Researcher: The target is the Streptomyces proteinase inhibitor I36 SMPI: MSRTVRRLLCSAAMAGALGLAVPGGSAVADEPLDCPRIAGICVWSEPEGEGELRLVFRGERVELLDPPGLSVQNQTEIPWCLHEAAEFGDGPRRTLAAGETVRELEIKVQSLYEGSCYGPTDQGAAG

The starting nanobody, numbered sequentially along the chain, is: QVQLQESGGGLVQAGGSLRLSCAASGNTLNTGFTGWYRQAPGKEREFVAAIAPGGIVYYADSVKGRFTISRDNAKNTVYLQMNSLKPEDTAVYYCASGVNPYWGQGTQVTVSS

Computed backbone of the complex, before any changes:
Amino acid sequence: MSRTVRRLLCSAAMAGALGLAVPGGSAVADEPLDCPRIAGICVWSEPEGEGELRLVFRGERVELLDPPGLSVQNQTEIPWCLHEAAEFGDGPRRTLAAGETVRELEIKVQSLYEGSCYGPTDQGAAG
Amino acid sequence: QVQLQESGGGLVQAGGSLRLSCAASGNTLNTGFTGWYRQAPGKEREFVAAIAPGGIVYYADSVKGRFTISRDNAKNTVYLQMNSLKPEDTAVYYCASGVNPYWGQGTQVTVSS
Repeated sequence: MSRTVRRLLCSAAMAGALGLAVPGGSAVADEPLDCPRIAGICVWSEPEGEGELRLVFRGERVELLDPPGLSVQNQTEIPWCLHEAAEFGDGPRRTLAAGETVRELEIKVQSLYEGSCYGPTDQGAAG
Repeated sequence: QVQLQESGGGLVQAGGSLRLSCAASGNTLNTGFTGWYRQAPGKEREFVAAIAPGGIVYYADSVKGRFTISRDNAKNTVYLQMNSLKPEDTAVYYCASGVNPYWGQGTQVTVSS
């Protein structure tokens, strides 16, 4: 007998407001940015999906974003590496996980490609 | 230096069709994707459709099922077939390649009700 039935008895409904000591709920937004449904990522020039929208499709390598990106939404099933420097240069970088949205990047992204920043990279082949 | 030239715009009644062309010459700034964008008065430029060199296509939800993008590699030309046009499709249409495009002059599409 291996029936595991776990109904989340989320008391949201019944909790009725009767003396609930519920701490303030998380304000973490699951709010998507306004990204067209593409096999790729959206990169905006301002935080919160504002400013100029750039679309980067699967298979693209972007050597320069001008203006740089300050918010992003990864709609792909793979990670992407975001570089602050143009042409994938040295400096700050961030792996953007599959499905990840970042509403305010800590780096100003100027170049990007598919794959993790710290894994093998086709773009890093020694010349 | 890439040169993109849009053509095929015009005035059409709602429910009608137009075919836009984007002829490219010279080198592109970014290999791969060519896209159509549009800008209505007082609004930001928005994505309409894109096509990869291998033929994969993408559409904005607002045009899916009505617009078709295609490429003729021999002529270095990308087309946008627009069917079932609505007044909301009225805009200047631009084609562009890459993420830092050199925007052309665009072609005006006006859909009367």

Modeller: All structures and outcomes here are computed predictions about the interface, not measurements.

Researcher: Does Y58V, in the binder's CDR2, strengthen or weaken the complex?

Modeller: It is predicted to weaken it greatly. Tyr58 lies against target Ile38, Ala39 and Phe57, whereas the valine candidate has no reliable placement. A short, branched side chain probably cannot span that hydrophobic patch as the ring does. The starting design stays.

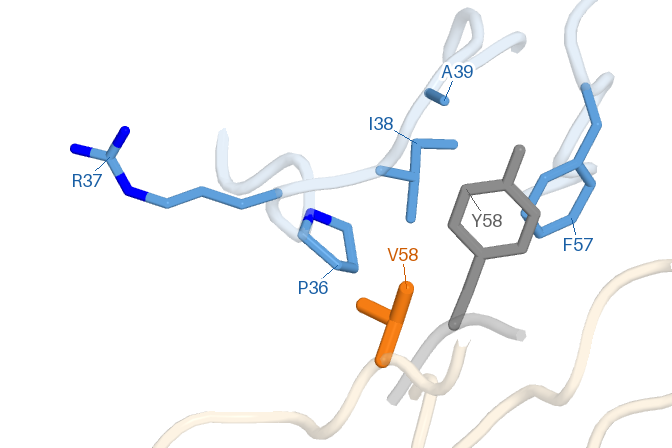
Y58V near target Ile38, Ala39 and Phe57, with the old side chain gray, the new one orange and target residues blue. Here and below, any dashes link polar atoms that lie close in one sampled model; the discussion ignores those that don't recur across predictions.

Researcher: In which direction does F33S+V99T+N100D push binding?

Modeller: Downward, in the prediction, so it is dropped. In CDR1, Phe33 touches target Phe57 and Glu60. In CDR3, Val99 meets target Arg54, Val62 and Leu65, while Asn100 hydrogen-bonds to the backbone of target Leu64 and Asp66. The more polar replacements yield no dependable pose, and their effects cannot be separated.

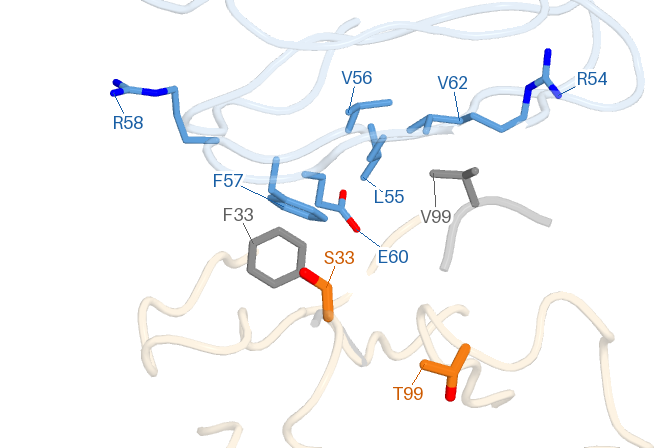
F33S and V99T overlaid on the earlier pose, near target Arg54, Phe57, Glu60 and Val62.

Researcher: How does F33H change binding?

Modeller: It boosts predicted binding. His33 keeps the contacts with target Phe57 and Glu60 and adds hydrogen bonding to Glu60, partly through the binder's backbone. A flat ring that can also donate a hydrogen bond seems to suit a spot between an aromatic and an acid. This becomes the best design so far.

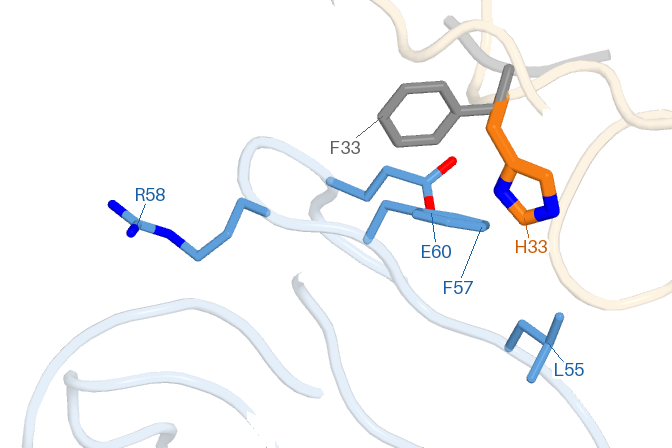
F33H beside target Phe57 and Glu60.

Researcher: Does L29S+H33E+V99L+N100D make the complex stronger or weaker?

Modeller: Much weaker, by prediction, with no trustworthy pose. Binder Leu29 has no steady contact to lose, but Glu33 and Asp100 would bring negative charge toward target Glu60 and Asp66. Repulsion is plausible, though Leu99 may also fit poorly by target Val62 and Leu65. His33 stays.

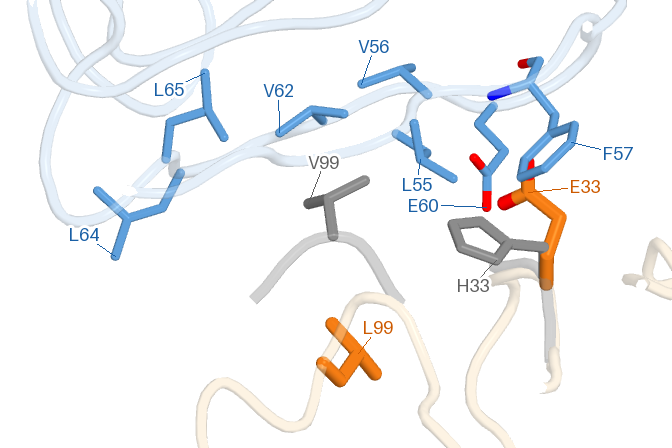
V99L and H33E overlaid on the earlier pose, near target Phe57, Glu60, Val62 and Leu65.

Researcher: Which way does G32D+H33S+G98D+V99L move binding?

Modeller: Sharply downward in the model, and the binder's position becomes uncertain. Ser33 removes the ring against target Phe57, and Asp32 adds an acid where glycine only grazes target Glu60. Binder Gly98 has no steady contact, but replacing either glycine could restrict its loop. With Leu99 changing too, the cause is unresolved, and none is kept.

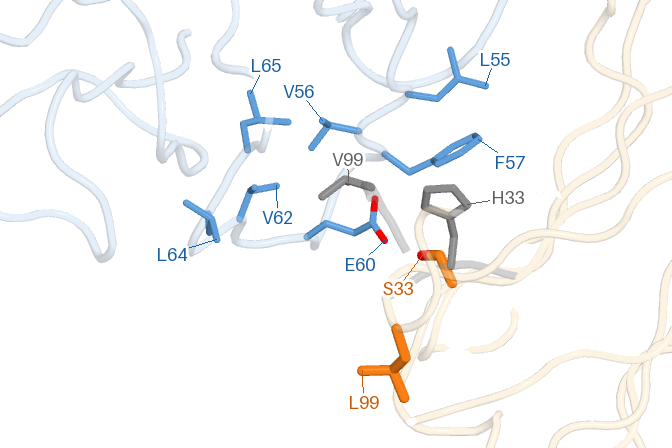
H33S and V99L overlaid on the earlier pose, near target Phe57, Glu60, Val62 and Leu65.

Researcher: What does T31I+A52I+I56A+V57T do to binding?

Modeller: It is predicted to improve it. In CDR2, Ile52 reaches target Phe57, which Ala52 does not steadily touch. Binder positions 31, 56 and 57 make no lasting contact before or after. Extra hydrophobic cover on Phe57 is a reasonable explanation, although that substitution is not isolated. All four enter the best design so far.

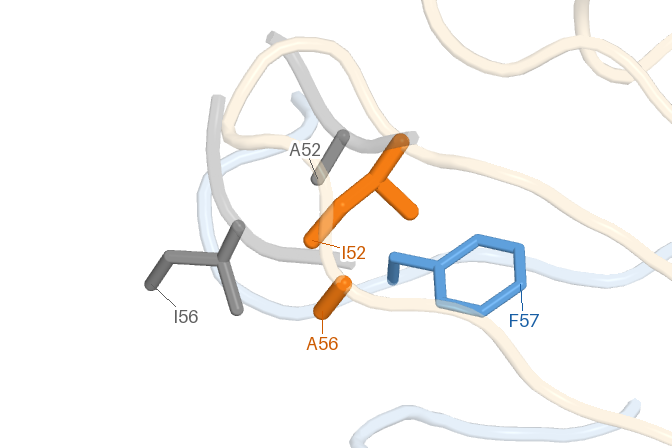
A52I and I56A, shown with target Phe57.

Researcher: Does V99D strengthen or weaken the complex?

Modeller: It weakens the predicted complex severely, leaving no credible pose. Val99 now sits against target Arg54, Val56 and Val62. Aspartate might seem a good partner for the arginine, but burying its charge beside the valines probably costs more than any pairing returns. Val99 is retained.

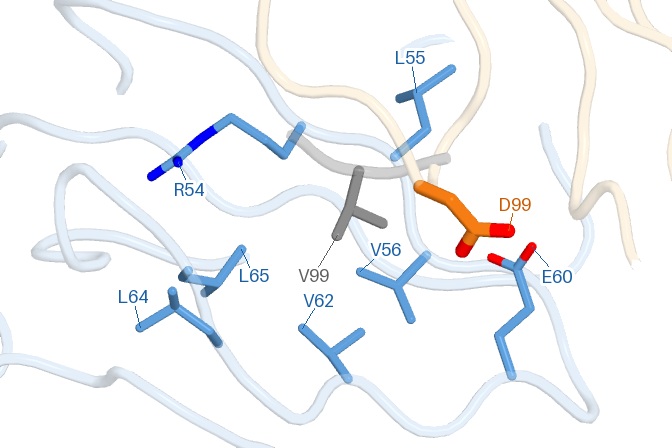
V99D overlaid on the earlier pose, near target Arg54, Val56 and Val62.

Researcher: In which direction does I52L+Y58S+N100D push binding?

Modeller: Far downward, as modelled, so it is set aside. Leu52 reshapes a contact with target Phe57, Ser58 removes the ring covering target Ile38 and Ala39, and Asp100 lacks the amide that can donate to the target backbone. No reliable pose emerges. Losing the tyrosine could suffice, judging by Y58V.

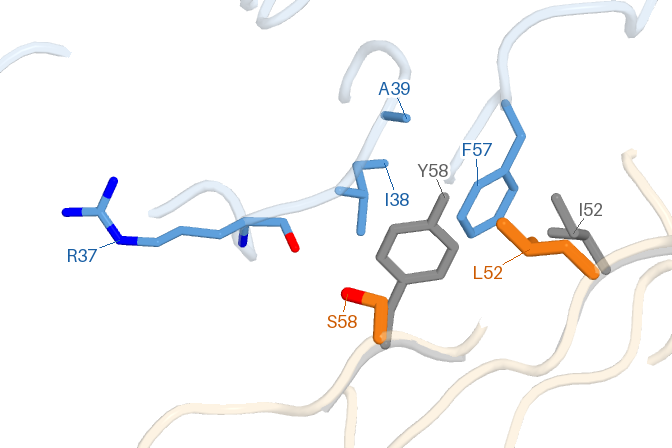
Y58S and I52L overlaid on the earlier pose, near target Ile38, Ala39 and Phe57.

Researcher: How does G32T+I52P+Y58P affect binding?

Modeller: It erodes predicted binding badly, with no settled placement, and is discarded. The prolines replace two side chains resting on target Phe57 and may distort CDR2, since proline restricts the backbone and has no amide hydrogen. Thr32 also adds bulk near target Glu60.

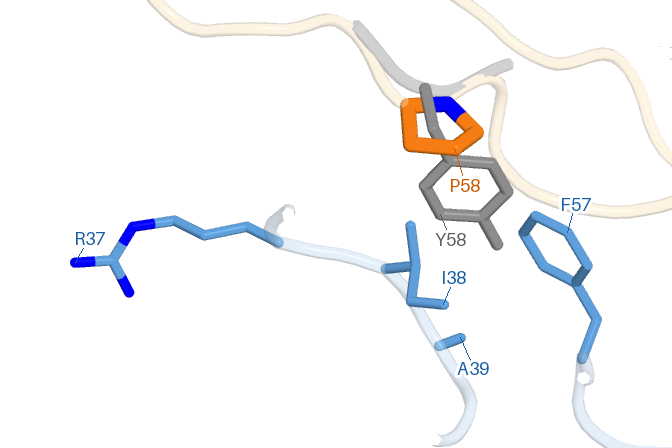
Y58P overlaid on the earlier pose, near target Ile38, Ala39 and Phe57.

Researcher: Is the complex stronger or weaker with G32F+Y58D+N100D?

Modeller: It is expected to be much weaker, and its arrangement is uncertain. Asp58 would face the hydrophobic patch at target Ile38, Ala39 and Phe57, Asp100 would approach target Asp66, and Phe32 might crowd target Glu60. Any of these could contribute. The best design so far is unchanged.

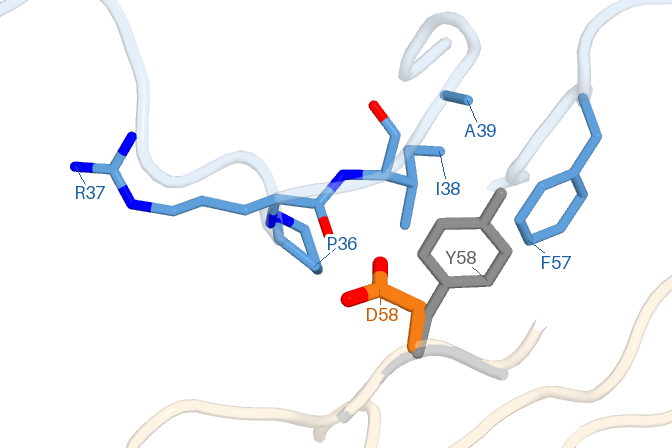
Y58D overlaid on the earlier pose, near target Ile38, Ala39 and Phe57.

Researcher: Which way does A50S+I52F+N100L+P101E send binding?

Modeller: Steeply downward in the prediction, without a dependable pose. Ser50 adds polarity and Phe52 adds bulk where the binder meets target Phe57. Leucine's side chain cannot hydrogen-bond to target Leu64 and Asp66 as asparagine's can. Pro101 has no steady contact, though it may shape CDR3. None carries forward.

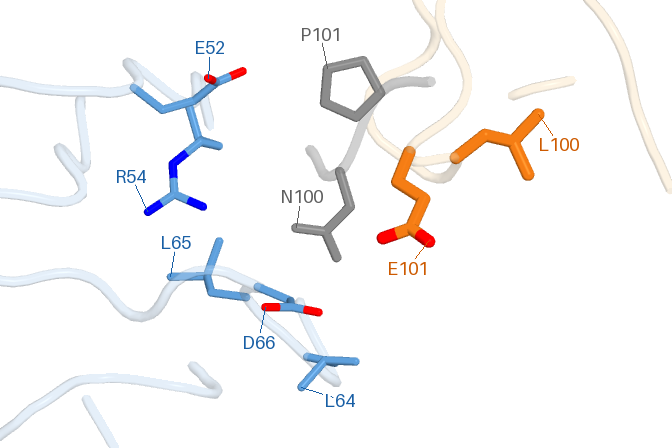
N100L and P101E overlaid on the earlier pose, near target Arg54, Leu64 and Asp66.

Researcher: How does I52V+Y58I+N100K change binding?

Modeller: It greatly reduces computed binding and is dropped. Val52 trims a side chain touching target Phe57, Ile58 is hydrophobic but lacks tyrosine's broad face, and Lys100 may be too long for asparagine's backbone hydrogen bonds, despite the acidic target Asp66 nearby. Without a reliable pose, these remain inferences.

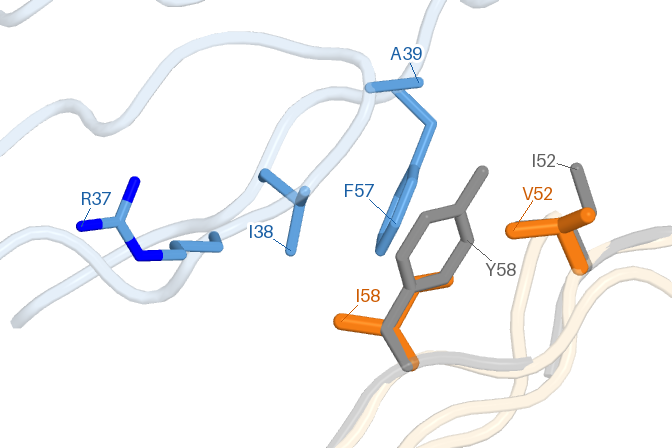
Y58I and I52V overlaid on the earlier pose, near target Ile38, Ala39 and Phe57.

Researcher: Does V99Y+N100I+P101Y strengthen or weaken the complex?

Modeller: It is predicted to weaken it greatly. Tyr99 hydrogen-bonds to target Glu60 and touches Val62, and Tyr101 hydrogen-bonds to target Glu52 and touches Arg54. But Ile100 only brushes target Asp66, losing the backbone hydrogen bonds. Elsewhere, binder Phe47 moves from target Pro36 toward Phe57, and Tyr58 leaves target Ile38. The binder appears to shift, and its new contacts apparently fail to repay the old ones. The candidate is not kept.

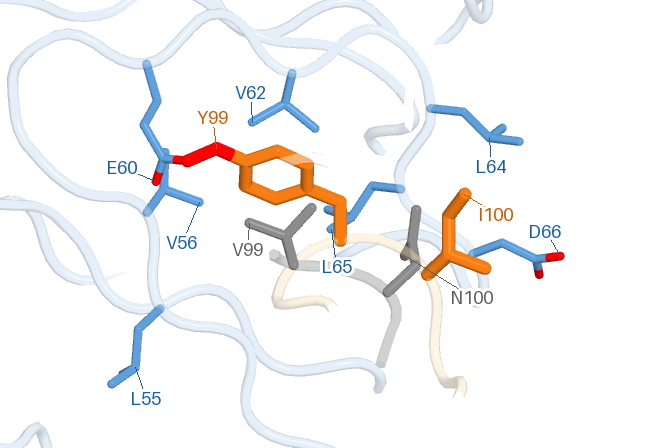
V99Y and N100I near target Glu60, Val62, Leu64 and Asp66.

Researcher: In which direction does A50V+I52V+V99I push binding?

Modeller: Upward, according to the prediction. Val50 and Val52 both touch target Phe57, one position having grown and the other shrunk. Ile99 keeps target Arg54 and Val62 and trades Val56 for Glu60. His33 gains target Leu55 but loses its packing and hydrogen bonding with Glu60, so that bonding seems dispensable here. A closer hydrophobic fit may explain the gain, though no single substitution can be credited. This is now the best design so far.

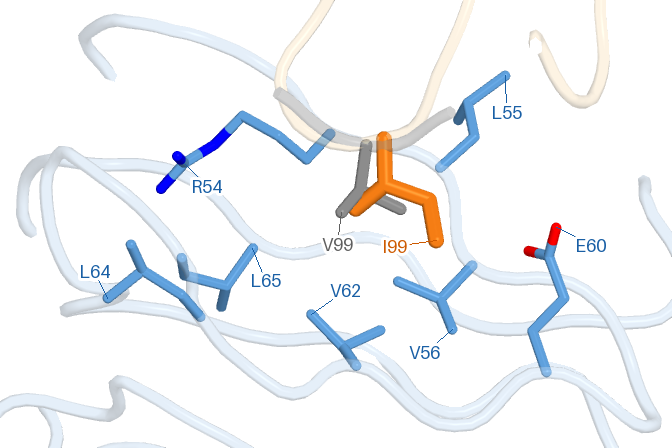
V99I near target Arg54, Glu60 and Val62.

Researcher: What does Y58N do to binding?

Modeller: It erodes modelled binding heavily, leaving no convincing pose. A small polar amide probably cannot replace the ring across target Ile38, Ala39 and Phe57. As with valine, this one substitution is enough, so Tyr58 stays.

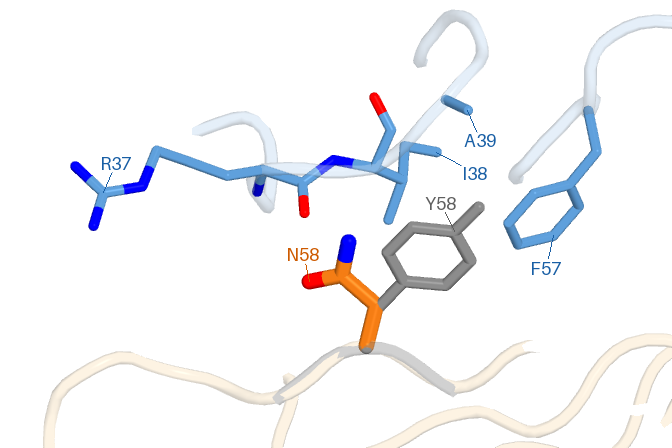
Y58N overlaid on the earlier pose, near target Ile38, Ala39 and Phe57.

Researcher: Does V50F+Y58F+I99T strengthen or weaken the complex?

Modeller: It weakens it greatly in the prediction, and no placement is reliable. Phe50 may crowd target Phe57, Thr99 offers less hydrophobic surface to target Arg54 and Val62, and Phe58 keeps the ring but loses the hydroxyl. Whether that hydroxyl matters cannot be told from this combination, which is not kept.

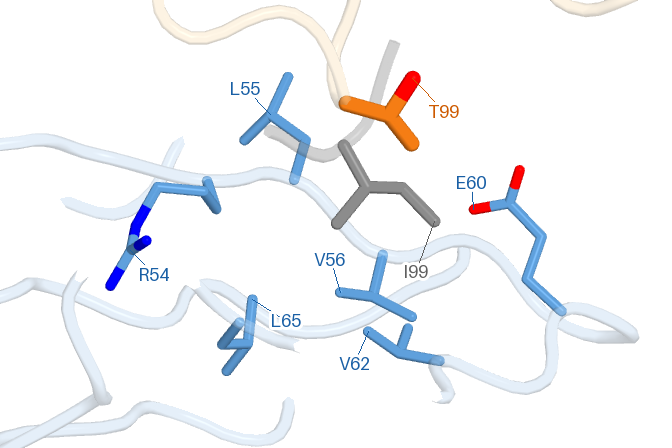
I99T overlaid on the earlier pose, near target Arg54, Glu60 and Val62.

Researcher: Which design is best overall?

Modeller: The one carrying T31I+F33H+A50V+A52V+I56A+V57T+V99I. It has a confidently modelled interface and is predicted to bind far better than the start.

Its sequence is: QVQLQESGGGLVQAGGSLRLSCAASGNTLNIGHTGWYRQAPGKEREFVAVIVPGGATYYADSVKGRFTISRDNAKNTVYLQMNSLKPEDTAVYYCASGINPYWGQGTQVTVSS

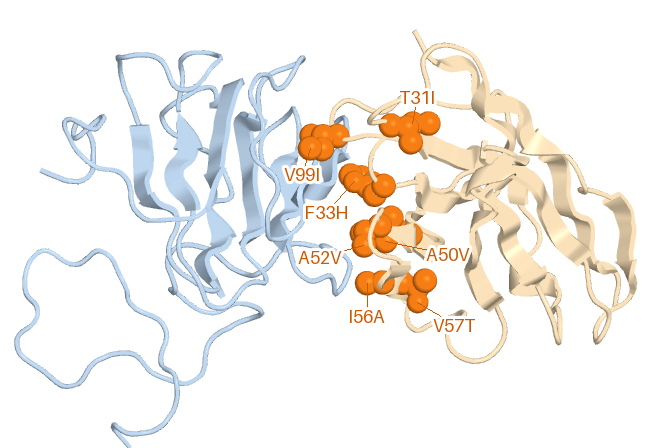
The final complex, with the target pale blue, the binder pale orange and side chains that differ from the start as orange spheres.

Researcher: What does this target want from a binder?

Modeller: The predictions favor surrounding target Phe57 with histidine at binder position 33, compact hydrophobic side chains at 50 and 52, and tyrosine at 58, which also covers target Ile38 and Ala39. In CDR3, they favor isoleucine or valine at 99, against target Arg54 and Val62, and asparagine at 100 for the backbone of target Leu64 and Asp66. Every candidate replacing Asn100 fares worse, though each carries other substitutions too.

The framework contributes as well, with Phe47 on target Pro36 and Leu55, and Asp61 forming a salt bridge with target Arg37. Binder Glu44 lies near the like-charged target Glu50, an untested possible liability.

The clearest things to avoid are a small side chain at 58 and an acid at 99. With less certainty, the predictions also disfavor acids facing target Glu60 or Asp66, prolines at the CDR2 contacts, and large rings at binder positions 50, 52 or 99.